# Reshaping a minibinder against RecX, one mutant at a time

A tryptophan, flanked on its helix by a phenylalanine and a leucine, was the landmark of this site on the regulatory protein RecX from Chloroflexota. A helical minibinder of 90 residues was modelled against it. Nothing was measured at the bench: every structure and every effect on binding was computed.

Target sequence: MTTSYDPNKTTERAFLEAIKYISYRPRTEHETRTKLLKSNFQSKVVETTITRCYENNLLNDHQFATLWVESRSNSNPKSIFLIKRELMEKGINREISTAATQSISDEQNIIKATHKKSRSIRHLSKDQFNKKLTNHLLRKGFNIHLIQKVTCEAWTNRNNN

Starting binder: DIAERILSYLRRRGKTKAAAAARRGDDDDPDEAEAYALMADGSFNIPDRLQRVLSPAEVLRVLGPIVIKYLRASGDDAEADEIEAELRAQ

The two are predicted to dock like this:
């Protein structure tokens, strides 16, 4: 029986919709699945489209996680805890997230975050500098013990970029 | 060709502040937008991957409206008009 829509045309429409969604920025499988379901495509069409996206290298959660971790460690350094939480919110599973974060450490990331923040506040008084730096590092998800270690010398070293 | 211009614009987008500003109204966290831009400049280059799966007509139809939006936000109305005219001719 011929339906009022052509299944091949419906699958092609879903694929082009996924392409449009991905063209704004890299997406995870979960984000793309969610988008297509919200666009009222049937689950079978959505899963076919997701498979097609993988086959064409338009989706790759392993690659997404690896590059996300690299970016979040260098451009705006955060703790491993927050980076993993960001990946989980994007639908990356725990196994992939753990593998992707194996190459970074909170010890390295807090040093990078401290150096970056110290530049913008280096002219403040010692008390204001330490308060702003501590609050910044707390927001980046670092534990207080590690924060206290780096802030101990950060004001003294604030002009060492 | 208009399709190649669309793809070339998207490749350059991550390197201009005007292209980043054209993302006004996106749901993306501004902090995360920088990370996505770095991913796009690196090995996760979406325009190169899209070029392999879209015909020139599909590039214009699917990606053209997106590029028009960015061009108008950056004040490049003449280029946006050219793409819009090609889109209407389809």
């Amino acid at each position: 029986m011929t339906t009022s829509y052509d299944p091949n045309k419906t699958t092609e429409r879903a694929f082009l919709e996924a392409i449009k969604y991905i063209s704004y920025r890299p997406r995870t499988e979960h984000e793309t699945r969610t988008k297509l379901l919200k666009s009222n495509f049937q689950s079978k069409v959505v899963e076919t489209t997701i498979t097609r996206c993988y086959e064409n290298n338009l989706l790759n959660d392993h690659q997404f996680a690896t590059l996300w971790v690299e970016s979040r460690s260098n451009s705006n350094p955060k703790s491993i805890f927050l980076i993993k939480r960001e990946l989980m919110e994007k639908g990356i599973n725990r196994e992939i997230s753990t593998a992707a974060t194996q190459s970074i450490s909170d010890e390295q990331n807090i040093i990078k975050a401290t150096h970056k923040k110290s530049r913008s506040i280096r002219h403040l008084s010692k008390d204001q500098f330490n308060k702003k730096l501590t609050n910044h590092l707390l927001r980046k998800g670092f534990n207080i013990h590690l924060i206290q270690k780096v802030t101990c010398e950060a004001w003294t070293n604030r002009n060492n970029n | 060709d208009i399709a190649e211009r669309i793809l070339s614009y998207l490749r350059r987008r991550g390197k201009t502040k005007a292209a980043a500003a054209a993302r006004r109204g996106d749901d993306d966290d501004p902090d995360e937008a920088e990370a996505y831009a770095l991913m796009a400049d690196g090995s996760f280059n979406i325009p190169d991957r899209l070029q392999r799966v879209l015909s020139p007509a599909e590039v214009l139809r699917v990606l053209g409206p997106i590029v028009i939006k960015y061009l108008r936000a950056s004040g490049d109305d003449a280029e946006a008009d050219e793409i819009e005219a090609e889109l209407r001719a389809q």

Initially, the binder's helix 2 covered that tryptophan, Trp68, and the target's Arg25, Pro26, Phe64 and Leu67. Helix 3 lay against target Ile19, Ile22 and Leu58, and helix 4 reached target Lys20 and Tyr24. Each binder mutant was built on, and compared with, the baseline, meaning the best design so far.

## 1. Asp31→Trp/Leu63→Gln

Binder Asp31, in helix 2, grazed target Arg72, and binder Leu63, in helix 4, grazed target Ser23. Applied to the baseline, these mutations strongly disfavored predicted binding. The mutant could not be placed reliably on the target, leaving no contacts to interpret. A polar glutamine may have disturbed the binder's own packing, or the tryptophan may have fitted poorly.

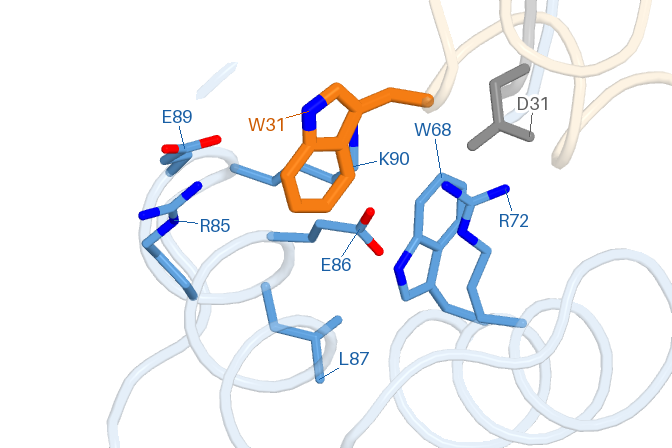
Asp31→Trp overlaid on the earlier pose, with the old side chain gray, the new one orange, and target residues including Trp68, Arg72 and Lys90 blue. Throughout, dashed lines are the polar contacts of just the one model drawn; the text goes by what most predictions agree on, which may be fewer bonds.

## 2. Phe44→Ile

Binder Phe44, in the loop after helix 2, rested against target Pro26, Gln63, Phe64 and Leu67. Isoleucine here tended to leave predicted binding alone and was not adopted. It touched only target Gln63, which lost its hydrogen bond to binder Arg49. The ring's broad contact apparently contributed less than its extent suggested.

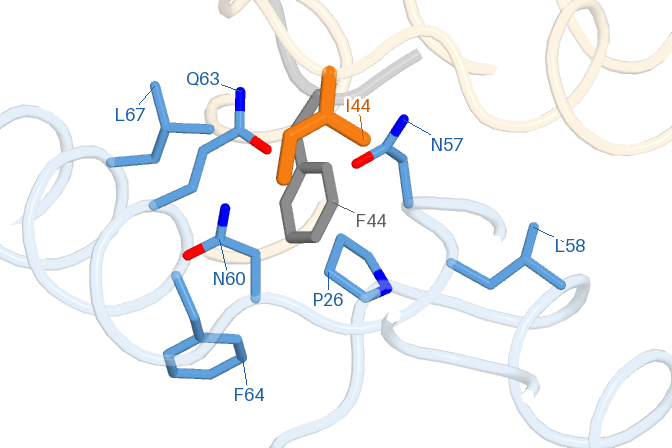
Phe44→Ile beside target Pro26, Gln63, Phe64 and Leu67.

## 3. Leu50→Trp/Ile66→Asp

In helix 3, binder Leu50 met target Ile19, Ser23 and Leu58; in helix 4, Ile66 met target Tyr24. Following both mutations, predicted binding was sharply reduced. The tryptophan kept leucine's partners, and the aspartate formed a salt bridge with target Lys20 and a hydrogen bond with Tyr24. Crowding by the large ring, or the cost of stripping water from a carboxylate, may have outweighed those bonds.

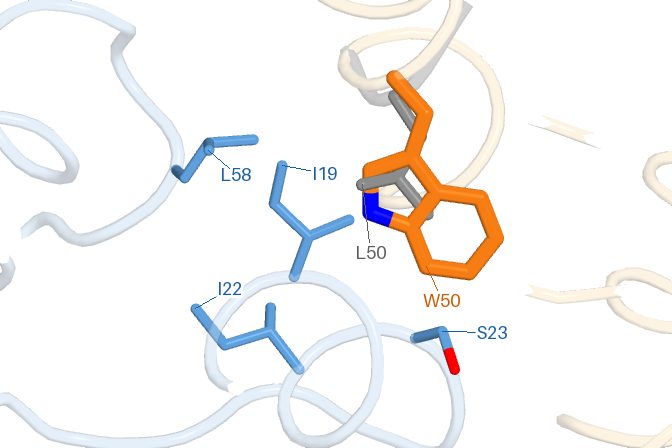
Leu50→Trp among target Ile19, Ile22, Ser23 and Leu58.

## 4. Asp31→Trp/Glu32→Tyr

While binder Asp31 hardly reached the target, its neighbor Glu32 lay against target Trp68 and formed a salt bridge with Lys90. Modelled binding after these mutations deteriorated greatly. The binder shifted: its new tryptophan met target Arg25, its new tyrosine found no lasting partner, and its Tyr36 lost a hydrogen bond to that arginine. Removing two acids near a basic surface was plausibly costly.

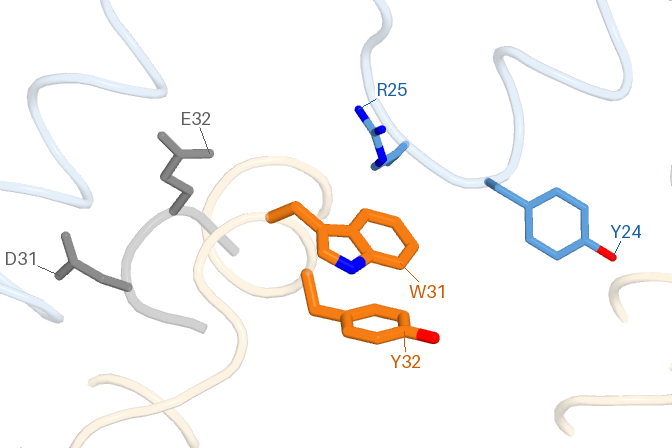
Asp31→Trp/Glu32→Tyr near target Tyr24 and Arg25, with the old binder overlaid on the new pose.

## 5. Glu34→Thr/Ser74→Gln

Binder Glu34, in helix 2, skimmed target Ser75, while binder Ser74, in helix 4, had no regular partner. Together, the mutations favored predicted binding, and this mutant became the baseline. Neither new residue engaged the target consistently, and some packing elsewhere was lost, so the contacts did not explain the gain. Glutamine generally suits a helix better than serine, but its contribution was not isolated.

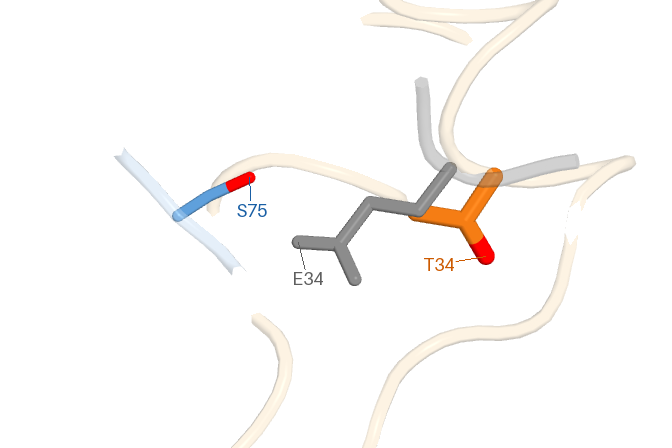
Glu34→Thr near target Ser75.

## 6. Arg13→His/Leu54→Ile

From helix 1, binder Arg13 hydrogen-bonded to the backbone of target Tyr24. Binder Leu54, in the loop after helix 3, touched target Ile19. Following the two mutations, computed binding was reduced. Isoleucine preserved the Ile19 contact, whereas histidine lost hold of the target. The shorter side chain probably could not reach the backbone, although a cost from isoleucine's branching remained possible.

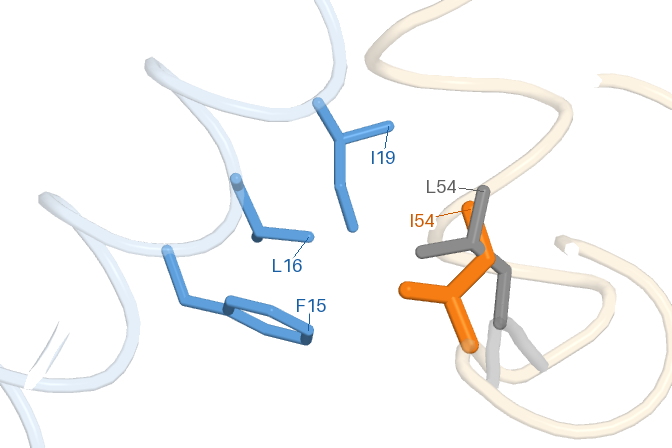
Leu54→Ile beside target Phe15, Leu16 and Ile19.

## 7. Met39→Lys/Leu50→Val

Binder Met39, in helix 2, nestled among target Pro26, Phe64, Leu67 and Trp68, while binder Leu50 spanned target Ile19 and Leu58. Predicted binding deteriorated after their replacement. Lysine retained only Pro26 and valine only Ile19, and the binder moved, breaking its Arg13 hydrogen bond and Glu32 salt bridge. A charge in one hydrophobic patch and a shortened side chain in the other could each have contributed.

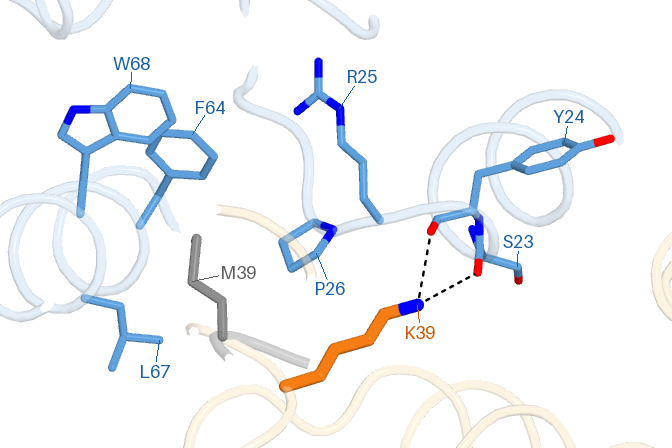
Met39→Lys with target Pro26, Phe64, Leu67 and Trp68.

## 8. Arg61→Asn

Binder Arg61, in helix 4, only brushed target Leu16. Applied to the baseline, asparagine was binding-neutral in the model and was not carried forward. It made no persistent target contact, consistent with a peripheral position that contributed little.

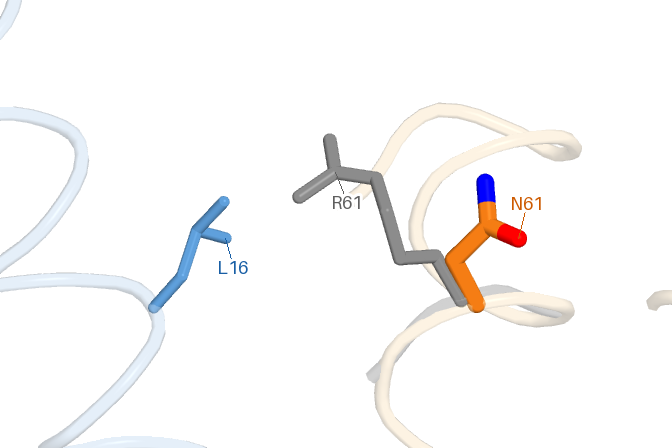
Arg61→Asn near target Leu16.

## 9. Leu38→Met/Arg49→Lys

Binder Leu38, in helix 2, lay at the edge of target Ser71 and Ser75. Binder Arg49, in helix 3, leaned on target Asn57 and hydrogen-bonded to its backbone. This pair of mutations improved predicted binding and entered the baseline.

In a shifted pose, the methionine settled among target Pro26, Phe64, Leu67 and Trp68, while the lysine kept the backbone bond and added target Leu58. Binder Asp29 gained a salt bridge to target Arg72, and binder Asp31 replaced Glu32 against target Trp68. Flexible, nonpolar methionine plausibly suited the aromatic patch, but neither mutation was tried alone.

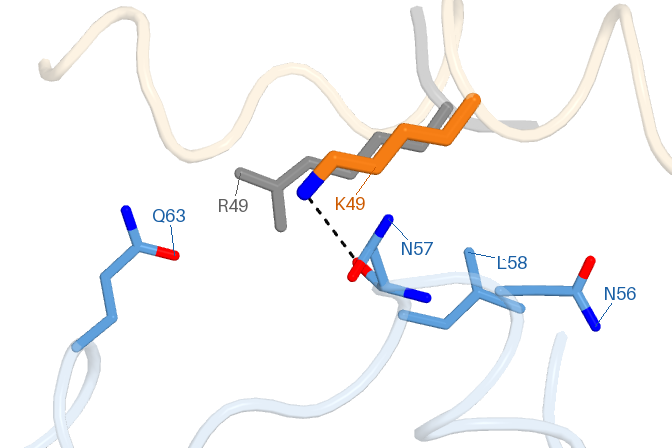
Arg49→Lys beside target Asn56, Asn57, Leu58 and Gln63.

## 10. Arg13→Lys/Asp29→Asn

Binder Arg13 now lay against target Tyr24 as well as bonding to its backbone. Binder Asp29, in the loop before helix 2, paired with target Arg72 and hydrogen-bonded to Asn76. Following these mutations, predicted binding was reduced. Lysine still touched Tyr24 but lacked the hydrogen bond, and asparagine disengaged. Either loss might have mattered, despite the chemical similarity of old and new residues.

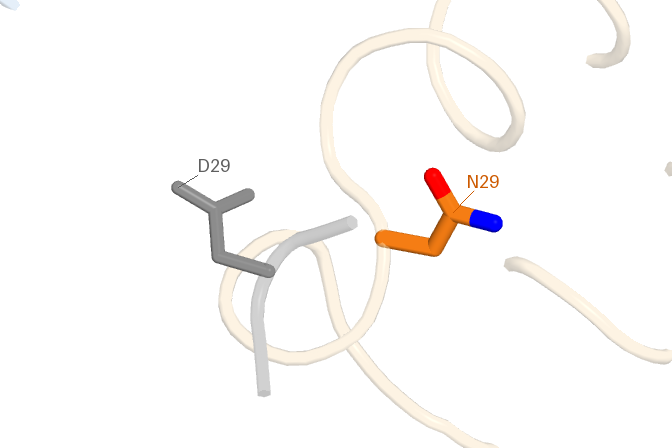
Asp29→Asn, with the old binder overlaid on the new pose and no target residue near enough to draw.

## 11. Arg13→Val

Here binder Arg13, the partner of target Tyr24, was changed alone. Computed binding deteriorated severely. Valine made no stable contact, and the binder slid, its Asp31 leaving target Trp68 and taking up target Asn76. The long arginine seemed to anchor the pose, a role that a short, branched side chain with no hydrogen-bond donor could not fill.

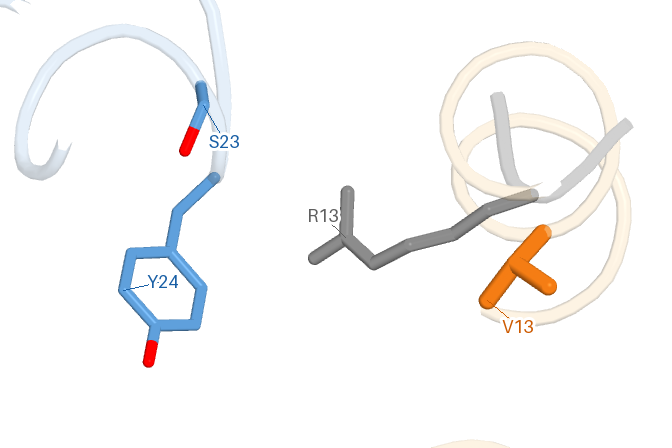
Arg13→Val near target Ser23 and Tyr24.

## 12. Arg13→Lys/Ala35→Tyr

Binder Arg13 held target Tyr24, and the small Ala35 in helix 2 touched target Arg25. Applied to the baseline, these mutations disfavored predicted binding. The tyrosine hydrogen-bonded to target Arg25 and Lys90 and reached Pro26, Phe64 and Trp68, but the lysine had no lasting partner. Losing the arginine may have outweighed those additions, or the ring may have displaced useful neighboring contacts.

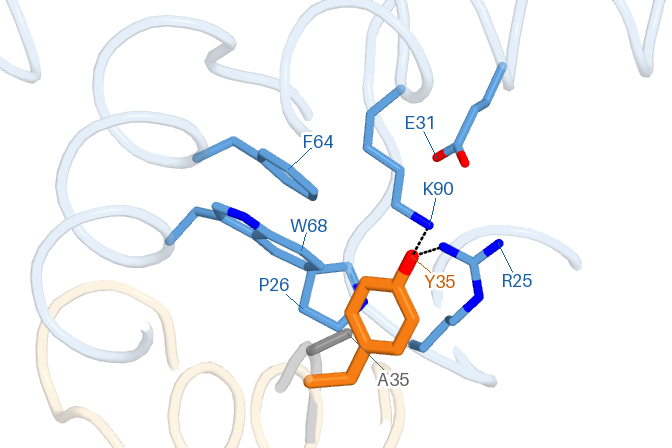
Ala35→Tyr among target Arg25, Pro26, Phe64, Trp68 and Lys90.

## 13. Lys49→Leu/Val53→Ala

In helix 3, binder Lys49 bonded to the backbone of target Asn57, and binder Val53 covered target Phe15 and Asn56. The double mutation worsened modelled binding. Leucine still touched Asn57, but its side chain could not donate a hydrogen bond; alanine reached target Leu58 but gave up Phe15. The missing bond, the thinner hydrophobic cover, or both were likely responsible.

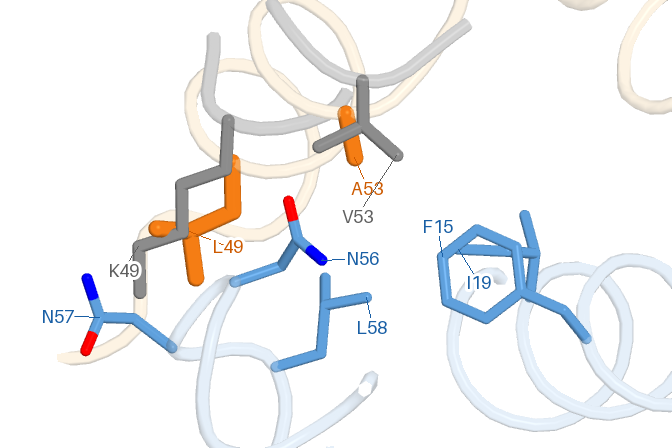
Lys49→Leu/Val53→Ala with target Phe15, Ile19, Asn56, Asn57 and Leu58.

## 14. Arg13→Glu/Met38→Phe

Binder Arg13 engaged target Tyr24, while binder Met38 filled the patch around target Trp68. Following both mutations, predicted binding was greatly reduced. Glutamate lost contact, and phenylalanine retained only target Leu67. A carboxylate cannot replace arginine as a hydrogen-bond donor, and a rigid ring may have been unable to follow methionine into the patch.

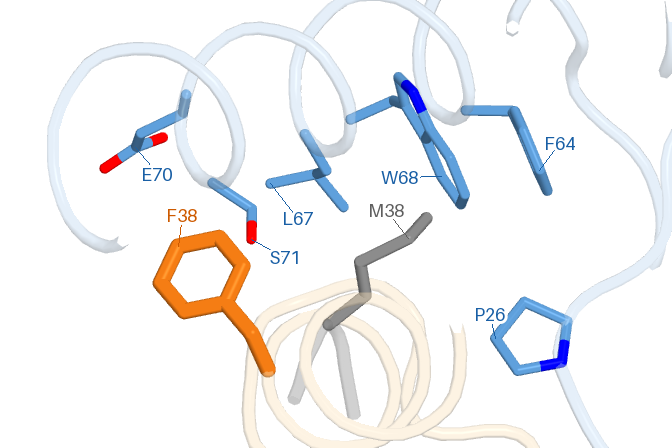
Met38→Phe beside target Pro26, Phe64, Leu67 and Trp68.

## 15. Asp29→Asn/Glu32→Asp

Binder Asp29 and Glu32 formed salt bridges with target Arg72 and Arg25, respectively. Predicted binding after these mutations remained comparable, and the baseline stood. The shorter acid kept its bridge, whereas asparagine only skimmed target Arg72 and Asn76; binder Asp26 picked up contact with the latter. The charge at position 29 thus seemed dispensable, pointing to Arg13→Lys as the likelier cost in mutant 10.

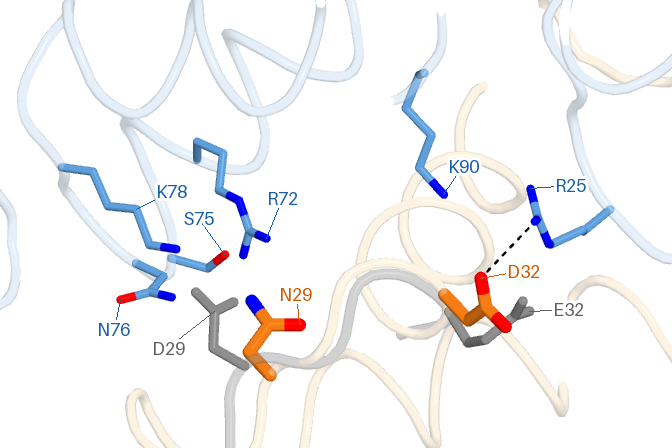
Asp29→Asn/Glu32→Asp with target Arg25, Arg72, Asn76 and Lys90.

## 16. Phe44→Tyr

In the baseline's pose, binder Phe44 lay against target Arg25 and Pro26. Adding a hydroxyl to its ring favored predicted binding, and the mutation was kept. Tyrosine touched Pro26 without hydrogen-bonding to the target, while binder Asp29 gained a backbone hydrogen bond to target Arg72. The local contacts offered no clear explanation, though a more polar ring might suit a partly exposed loop.

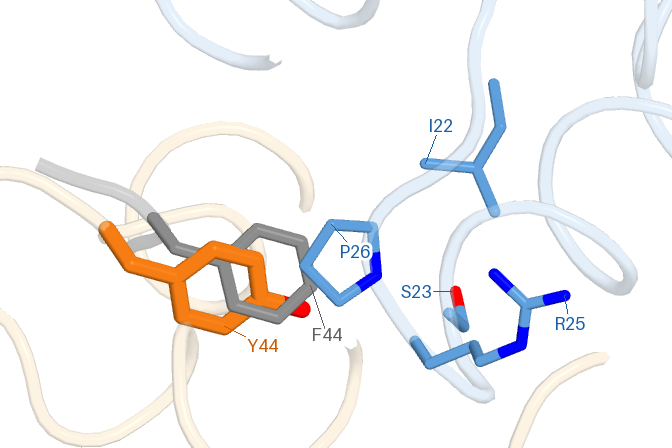
Phe44→Tyr near target Ile22, Ser23, Arg25 and Pro26.

## 17. Arg13→Tyr/Ile46→Leu

Binder Arg13 still bonded to target Tyr24, and binder Ile46, in helix 3, met target Ile22 and Leu58. This combination worsened computed binding. Leucine kept both partners, but the new tyrosine scarcely reached Tyr24. The lost backbone bond was again the likelier cause, though the two mutations were not separated.

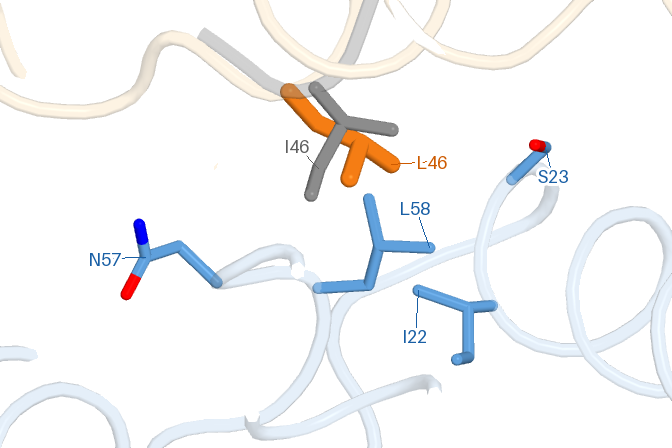
Ile46→Leu beside target Ile22, Ser23, Asn57 and Leu58.

## What this target wanted from a binder

The best design was mutant 16, carrying Glu34→Thr/Leu38→Met/Phe44→Tyr/Arg49→Lys/Ser74→Gln. Its predicted binding was far better than that of the starting design, and its interface was modelled with confidence.

Final binder: DIAERILSYLRRRGKTKAAAAARRGDDDDPDEATAYAMMADGSYNIPDKLQRVLSPAEVLRVLGPIVIKYLRAQGDDAEADEIEAELRAQ

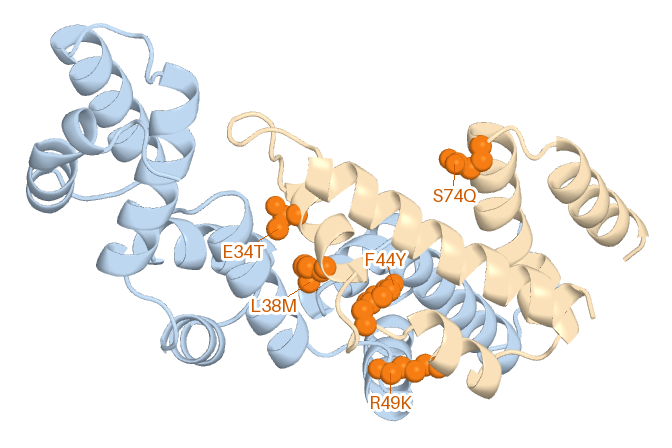
The final complex, with the target pale blue, the binder pale orange, and side chains that differ from the start as orange spheres.

The predictions favored arginine at binder position 13, reaching the backbone of target Tyr24. Every mutant that replaced it fared worse, although only valine was tried alone. A second long donor, lysine at binder position 49, held the backbone of target Asn57.

They also favored well-fitted nonpolar side chains on two patches. Binder Met38 occupied the one formed by target Pro26, Phe64, Leu67 and Trp68, with binder Met39 and Tyr44 alongside the proline. Binder Ile46, Leu50, Val53 and Leu54 covered the other, made of target Phe15, Ile19, Ile22 and Leu58. Near the first patch, acids at binder positions 31 and 32 complemented target Arg25, Arg72 and Lys90, while positions 29 and 61 appeared more tolerant.

The changes to avoid, judging mostly from paired mutations, were removing either backbone-binding donor, placing charges at hydrophobic positions 39 and 66, enlarging or shrinking Leu50, and putting bulky rings at positions 31, 32 or 38. Additional contacts alone did not ensure better predicted binding.